The target is isochorismate synthase from Bacteroidota, possibly just one domain of it.

Target sequence: MHYLEDYSNSGFVFAPFADGKRIFIPENLAEIIVTDSVQGQTVEEPARPYIDKEAQTAFEALVAKSVAAIKTEDFEKLVCSRTEAVPVNNDVITIYTKLFSAYPNAFRYCFYSPETGLWMGATPEQLLKSDGKEIRTVALAGTQTYKETENVVWESKEQQEQQFVTDFILGELEGLVSDISTNGPYTFRAGNIVHIKTDILGKLNNCGDIGKIINALHPTPAVCGLPKKDAQQFLLQNEGYDREYYSGFLGELNTDLATGFPDTDLFVNLRCMKIDGDTARLFIGCGITKDSDPKKEFIETVNKSMTMRRVL

Starting minibinder sequence: MRYVKLKEEDIKKLFDFAMRSKGDEVTIIVKIEDKDGDSKELKFAIFMDSPEDKKELEEILKSFE

In silico complex, binder last:
């Protein structure tokens, strides 16, 4: 097994949420197979899941603790998460082809190694895109259900939260990226959900700085919280489980594996699961603010879990 | 790089191969790209340490041709 320690290397990376082993496939050691379209499969809405009262109590307690910590002004935001174990009723390929069909506008992946086990996901969030000269990232914040109208109204607090995420990213890019331009904020539709999005583009000052940018951006406020280091430590101490590769990042580093061009294309590992034999472990997170209600947030995680349940 | 038209059963063979490997590290990445709007490509990046597994993979890939 290879690990990424130097971001000047070229290949595919699968990195955890916290400090740990970044699994790495060097481009020169991989057999690359490309194929045309695969016939997808339709998915049906799953039945509403049974509510595990112990899981509910634990998550509500985590949310309450997080709200208290935010109210003492230790944090501006926290993103709490939980796991849920779900029966696997289909083989791996059936599950993946369902995921492939269900989420056409996401980065869809299946990753296996003996060390990590089997992971699948359909993430909508790009961490970093670069061609070695320019970089692109995004600031995403705010969430509303899409109501079949383009006239989405965002409250002042949601706009301020998005601007704060944008300012965080711009601050992290200072000294590393020049000629920065932004496009936004604007309403971005991702299926039945809308977000406030700002595109951030710039010129990489030094091609060797890609690793500094990755380390600065990860973990993003959308999966962790702010201030970043304190939020990560709080989650590690209080979530009660190991996120492993959930809320990490993955993708191509300094190479497009099909063409060999020195491109970087990294994604935040969201909307994902780990499959262990006949059981899938789903990972579900919620953004927590000072006004969050623990019971309401737990129900929201149940609703969000349907994203992966429908392919199992 | 190898361009191959795969059926679902061929993809299953690649996954089964990867997950039954013992003592050797086998990593499969399946990624989807949309090249021409309606066209999608799957990319498999397969890494193996073992000469025996590399030889088996080559035999599997030849069976798809």
């Amino acid at each position: 097994m290879h690990y990424l320690e130097d971001y000047s290397n070229s290949g595919f990376v699968f990195a955890p949420f916290a400090d740990g082993k970044r699994i790495f496939i060097p481009e020169n050691l991989a057999e690359i197979i490309v194929t045309d379209s695969v016939q997808g499969q339709t998915v049906e809405e799953p039945a509403r899941p049974y509510i595990d009262k112990e899981a509910q109590t634990a998550f509500e307690a985590l949310v309450a603790k997080s709200v208290a910590a935010i109210k003492t002004e230790d944090f501006e935001k926290l993103v709490c998460s939980r796991t849920e174990a779900v029966p696997v009723n289909n083989d791996v390929i059936t599950i993946y082809t369902k995921l492939f069909s269900a989420y056409p506008n996401a980065f869809r992946y299946c990753f296996y190694s003996p060390e990590t086990g089997l992971w699948m996901g359909a993430t909508p969030e790009q961490l970093l895109k670069s061609d070695g000269k320019e970089i692109r990232t995004v600031a995403l914040a705010g969430t509303q259900t899409y109501k079949e109208t383009e006239n989405v109204v965002w409250e002042s607090k949601e706009q301020q939260e998005q601007q704060f995420v944008t300012d965080f990213i711009l601050g992290e890019l200072e000294g590393l990226v020049s000629d920065i331009s932004t496009n936004g904020p604007y309403t971005f539709r991702a299926g039945n959900i809308v977000h406030i999005k700002t595109d951030i583009l710039g010129k990489l000052n030094n091609c060797g700085d890609i690793g500094k940018i990755i380390n600065a951006l990860h973990p993003t406020p959308a999966v962790c919280g702010l201030p970043k280091k304190d939020a990560q430590q709080f989650l590690l101490q209080n979530e009660g489980y190991d996120r492993e590769y959930y809320s990490g990042f993955l993708g191509e580093l300094n190479t497009d594996l099909a063409t060999g061009f020195p491109d970087t294309d990294l994604f935040v590992n969201l909307r994902c699961m780990k499959i262990d034999g006949d059981t899938a472990r789903l990972f579900i997170g919620c953004g927590i603010t000072k006004d969050s209600d623990p019971k309401k947030e737990f129900i929201e995680t149940v609703n969000k879990s349907m994203t992966m349940r429908r392919v199992l | 790089m190898r361009y191959v038209k795969l059926k679902e059963e061929d993809i299953k063979k690649l996954f089964d191969f990867a997950m039954r490997s013992k003592g050797d590290e086998v990593t499969i990445i399946v990624k989807i790209e949309d090249k021409d709007g309606d066209s999608k490509e799957l990319k498999f990046a397969i890494f193996m340490d073992s000469p025996e597994d590399k030889k088996e993979l080559e035999e599997i890939l030849k069976s798809f041709e």

All structures and effects on binding here are computer predictions, not measurements.

Q: Do the binder mutations A to Y at position 18, M to V at 19 and A to K at 45 bring about stronger binding than that of the starting design, our first template?

A: No, predicted binding weakens greatly, and the template stays. In the first helix, M19 packs against the target's V92 and Y112, while A18 grazes that tyrosine. A45, in the third strand, lies near the target's I25 and E31. Larger side chains could crowd these spots, but the variant has no reliable pose to confirm this.

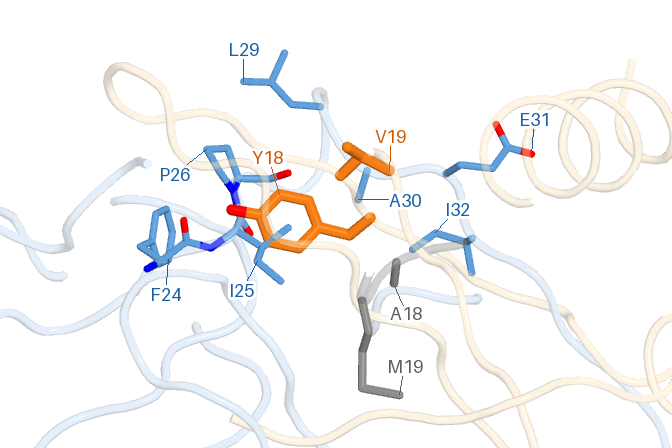
A18Y and M19V laid onto the template's pose near target I25, L29 and E31, with old side chains gray, new ones orange and target residues blue. Here and below, any dashes link polar atoms that lie close in one sampled model; a bond that most other predictions lack is treated as absent in the text.

Q: Does the variant with E to D at position 25 retain, exceed or fall short of the template's binding?

A: It retains it in the prediction and is not adopted. Either acid in this binder loop packs on the target's M1 and hydrogen-bonds to its backbone, so the extra length of glutamate seems unnecessary.

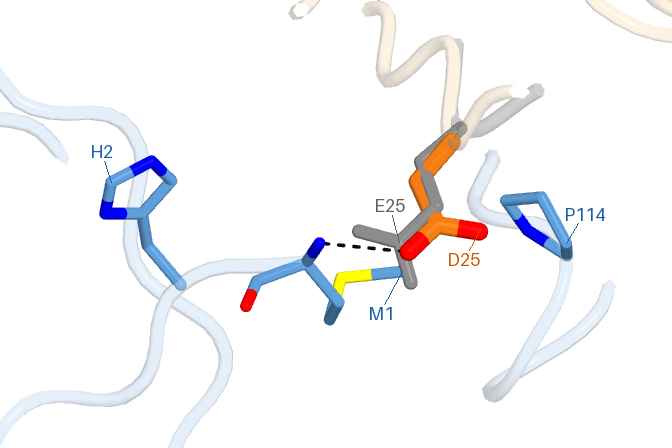
E25D with target M1, H2 and P114.

Q: What does K to R at position 40 do to the binder's affinity?

A: Nothing meaningful; predicted affinity holds steady, and the template keeps K40. This loop lysine packs on the target's F100 but sits near the like charge of its R108. Arginine makes no lasting contact, so losing the packing and escaping the repulsion may cancel out.

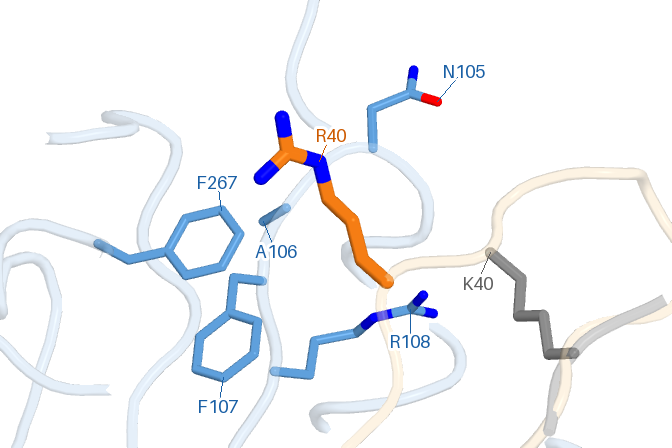
K40R, with the old binder laid onto the new pose, near target F107 and R108.

Q: How would K to P at position 31 change the interaction with the target?

A: It is predicted to strengthen it greatly, and this variant becomes the template. K31, at the end of the second strand, packs on the target's F107 and forms a salt bridge with its E252. Proline instead packs on the target's F100 and R108, while the binder's F15 gains the target's Y96.

The strand also appears to slip by one residue, as the backbone pairing with the target's Y112 passes from I28 to T27. Nonpolar packing in this new alignment probably outweighs the lost salt bridge.

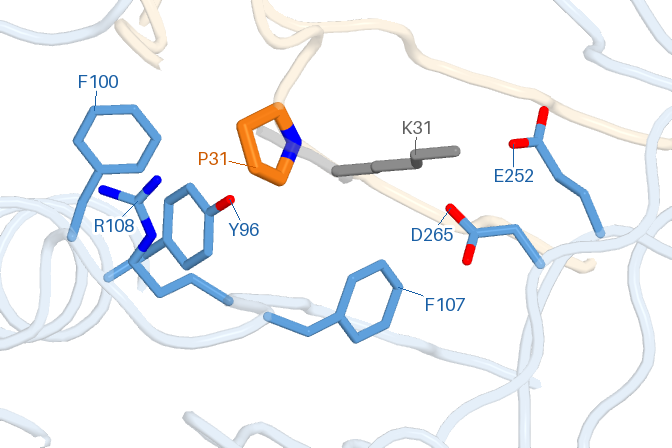
K31P with target F100, F107, R108 and E252.

Q: On this template, would you keep or drop E to D at position 25?

A: Either way; predicted binding doesn't shift, and E25 stays. The glutamate now rests on the target's Y112, whereas aspartate only brushes Y112, S113 and P114. That packing seems to contribute little.

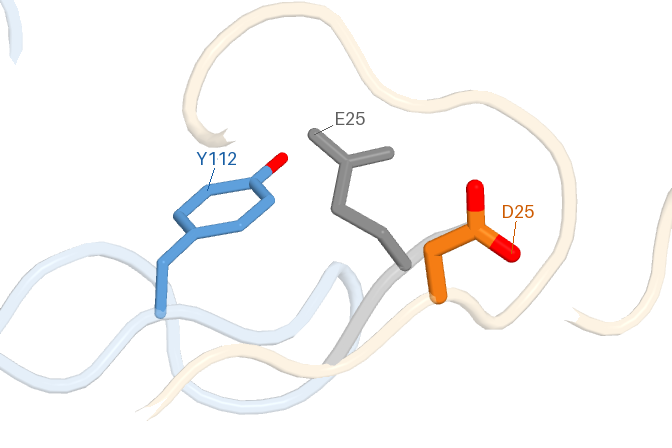
E25D beside target Y112.

Q: Is combining L to N at position 6, D to M at 24 and F to V at 44 harmful or helpful to the complex?

A: Very harmful, by prediction, so the variant is dropped. N6, in a loop, keeps leucine's packing on the target's T35 and adds a backbone hydrogen bond. Loop position 24 stays peripheral. V44 preserves the third strand's pairing with the target's I33 and packs there instead of on T35. Farther away, the binder's F15 loses the target's I93 and Y96. A loosened helix may explain the decline, though no single mutation can be blamed.

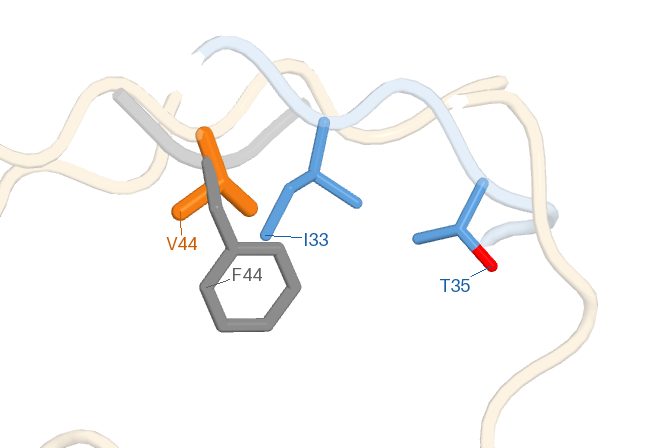
F44V with target I33 and T35.

Q: Does T to E at position 27 bring about stronger binding than the template's?

A: No, computed binding weakens sharply, and T27 stays. The threonine's backbone pairs with the target's Y112, while glutamate loses that bond and makes only glancing contact. Side chains branched near the backbone, such as threonine, favor strands, so a flexible, charged one probably suits this spot beside aromatic residues poorly.

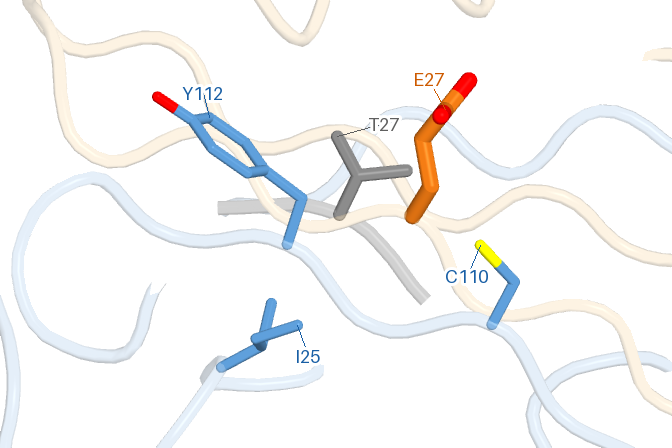
T27E with target I25, C110 and Y112.

Q: Does the variant with I to W at position 32 retain, exceed or fall short of the template's binding?

A: It falls far short in the prediction and is discarded. I32, in the loop after the second strand, packs on the target's V34. Tryptophan finds no stable contact, and the binder's I28 also loses the target's Y109. The large ring may not fit where isoleucine does.

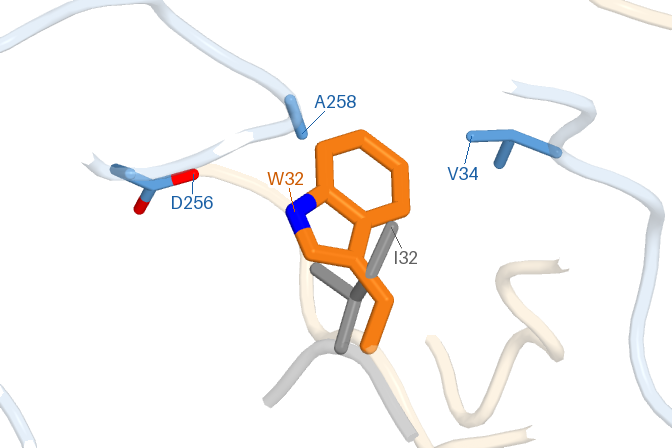
I32W with target V34, D256 and A258.

Q: What do R to S at position 2, M to Q at 19 and L to I at 42 do to affinity?

A: They lower predicted affinity substantially, and the template stands. S2 keeps the first strand's pairing with the target's I32 and V34 and adds a hydrogen bond to its E31. Polar Q19, however, gives up methionine's packing on the target's C110 and L118. I42, in the third strand, still pairs with the target's T35 but loses leucine's reach to Y96 and F100. Reduced hydrophobic packing is a plausible cause, though the mutations are not separated.

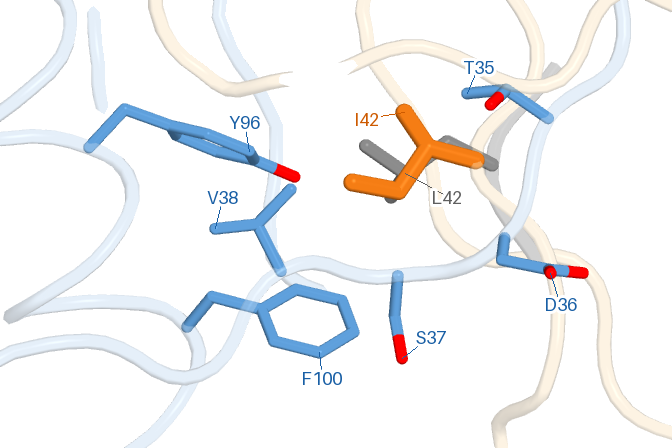
L42I with target T35, S37, Y96 and F100.

Q: How would F to Q at position 44, I to L at 46 and L to V at 61 change the interaction?

A: They are expected to weaken it greatly, so none is kept. Q44 and L46 maintain their backbone bonds to the target's I33 and E31, but Q44 lacks phenylalanine's packing on T35. In the second helix, the shorter V61 scarcely reaches the target's I33, which L61 packs against. Strand pairing alone seems insufficient without nonpolar side chains covering it.

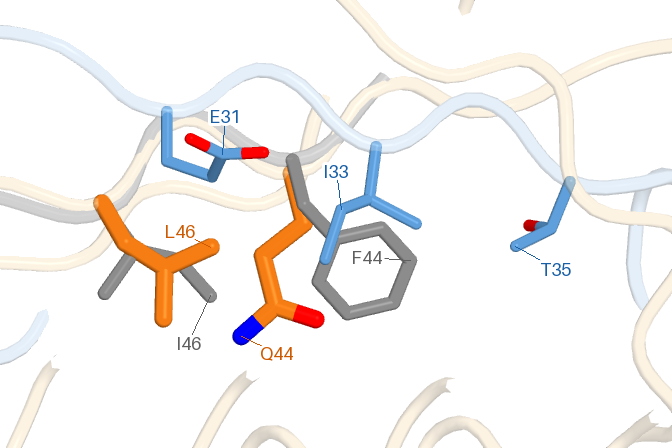
F44Q and I46L with target E31, I33 and T35.

Q: Would you keep or drop V to N at position 30?

A: Drop it; predicted binding suffers badly. V30, in the second strand, packs on the target's F107 and Y109. Asparagine leaves these rings, instead hydrogen-bonding to the target's Y96 and touching its R108, while the binder's I28 loses the target's I25 and Y109. The new polar bond apparently cannot replace a nonpolar fit against this aromatic surface.

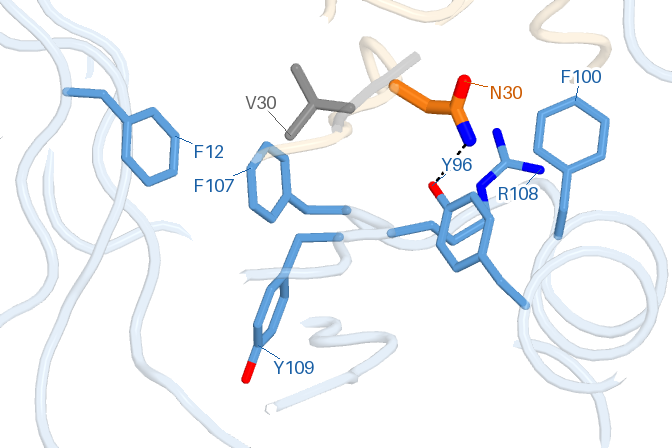
V30N with target Y96, F107, R108 and Y109.

Q: Is combining V to T at position 26, T to V at 27 and F to L at 44 harmful or helpful?

A: Helpful, by prediction, and this variant becomes the template. T26, in the second strand, keeps valine's packing on the target's I25, F111 and S113, losing its M1. V27 preserves the backbone pairing with the target's Y112 and adds packing against it. L44 keeps its strand pairing and packs on the target's I33 instead of T35. Better nonpolar fit may explain the gain, but V44 reaches I33 too in a discarded variant, and the credit here belongs to the set.

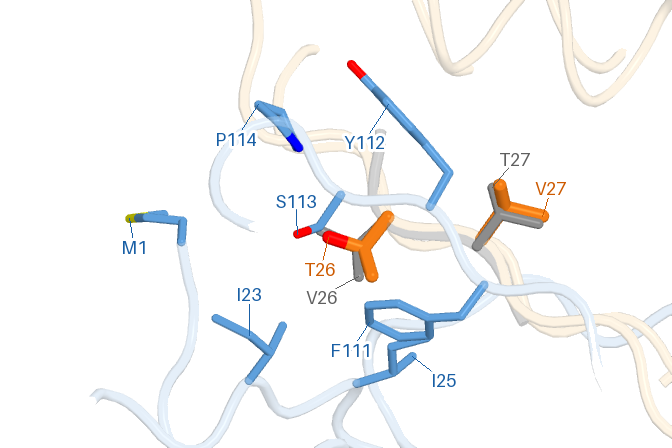
V26T and T27V with target I25, F111, Y112 and S113.

Q: Do T to Y at position 26, D to T at 49 and L to I at 61 bring about stronger binding than the template's?

A: No, modelled binding weakens, and the template is unchanged. Y26 reaches the target's M1, I23 and P114 and hydrogen-bonds to the backbone of its H2, but loses threonine's contact with F111. T49 gives up a faint loop contact with the target's M1, and I61 packs on the target's I33 as leucine does. Tyrosine may trade a snug fit for less useful peripheral contacts, though its effect is not isolated.

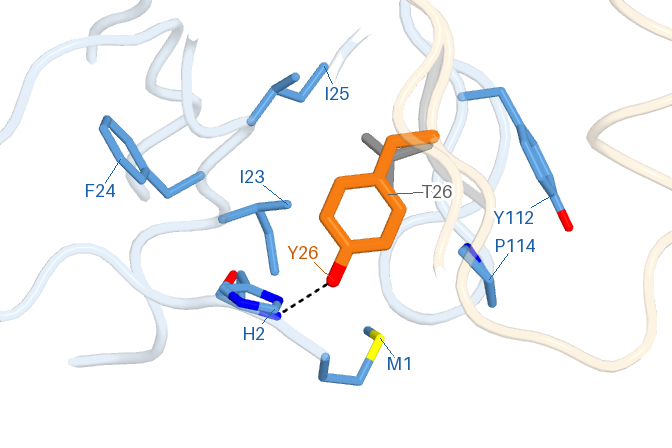
T26Y with target M1, H2, I23, I25 and P114.

Q: Does the variant with P to F at position 31, E to M at 41 and L to V at 42 retain, exceed or fall short of the template's binding?

A: It retains it in the prediction and is not carried forward. F31 keeps proline's contact with the target's F100, adds Y96 and pairs with the backbone of C110. M41, in the third strand, still packs on the target's V34 and removes a like charge near its D36. V42 holds the target's T35 and F100 but loses S37. The pose shifts, and the binder's E8 and K12 lose contacts with the target's T94 and D91 respectively, so gains and losses may balance.

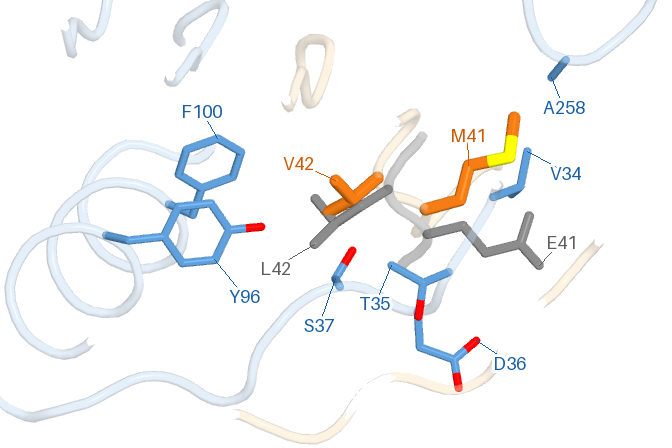
L42V and E41M with target V34, T35, D36, S37 and F100.

Q: What do K to R at position 12, E to D at 25 and S to I at 39 do to affinity?

A: They raise predicted affinity, and all are kept. R12, in the first helix, preserves lysine's salt bridge with the target's D91 and packing on I93, and adds a hydrogen bond to T94. D25 stays peripheral. In a loop, I39 gives up serine's hydrogen bonds to the target's S37 and R108 but offers its F100 a nonpolar partner. Since E to D is neutral alone on earlier templates, R12, I39 or both probably account for the gain.

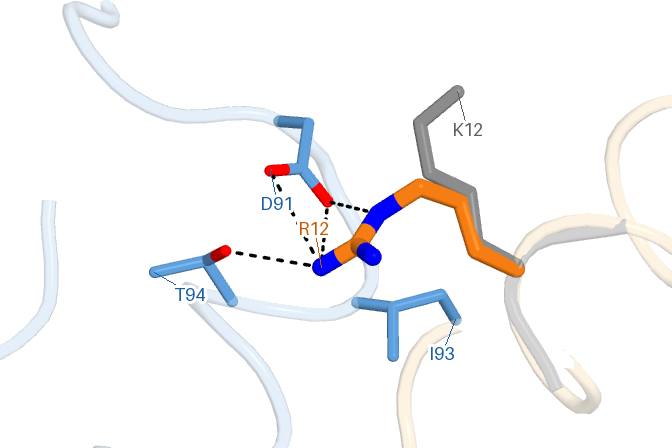
K12R with target D91, I93 and T94.

This last variant is the best overall, predicted to bind far better than the starting design: MRYVKLKEEDIRKLFDFAMRSKGDDTVIIVPIEDKDGDIKELKLAIFMDSPEDKKELEEILKSFE

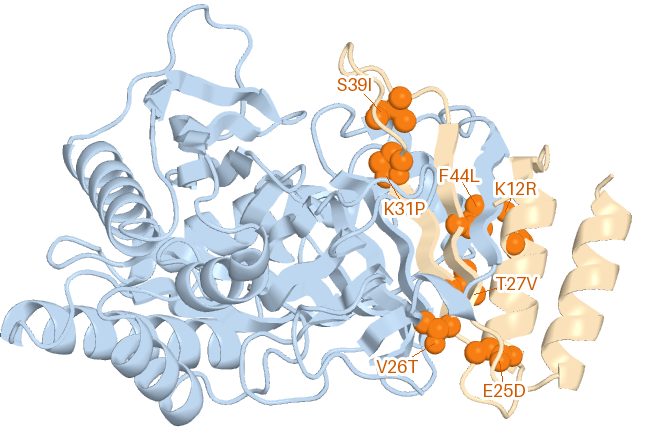
The final complex, with the target pale blue, the binder pale orange and side chains that differ from the start as orange spheres.

The predictions favor a binder that pairs its strands with two stretches of the target. Binder positions 2, 4, 42, 44 and 46 form backbone bonds along the target's E31 to T35, while 27 and 29 pair with its Y112 and C110.

Nonpolar side chains carry much of the rest. Favored choices are valine at 30 against the target's F107 and Y109, isoleucine at 32 against its V34, and proline at 31 against its F100, the clearest single improvement, although phenylalanine is tolerated there alongside other mutations. With less certainty, the predictions favor small branched residues at 26 and 27, methionine at 19, leucine at 44 and 61, isoleucine at 39, and arginine at 12 facing the target's D91 and T94.

The clearest things to avoid are glutamate at 27, asparagine at 30 and tryptophan at 32. Conservative swaps at 25 and 40 are expected to change little.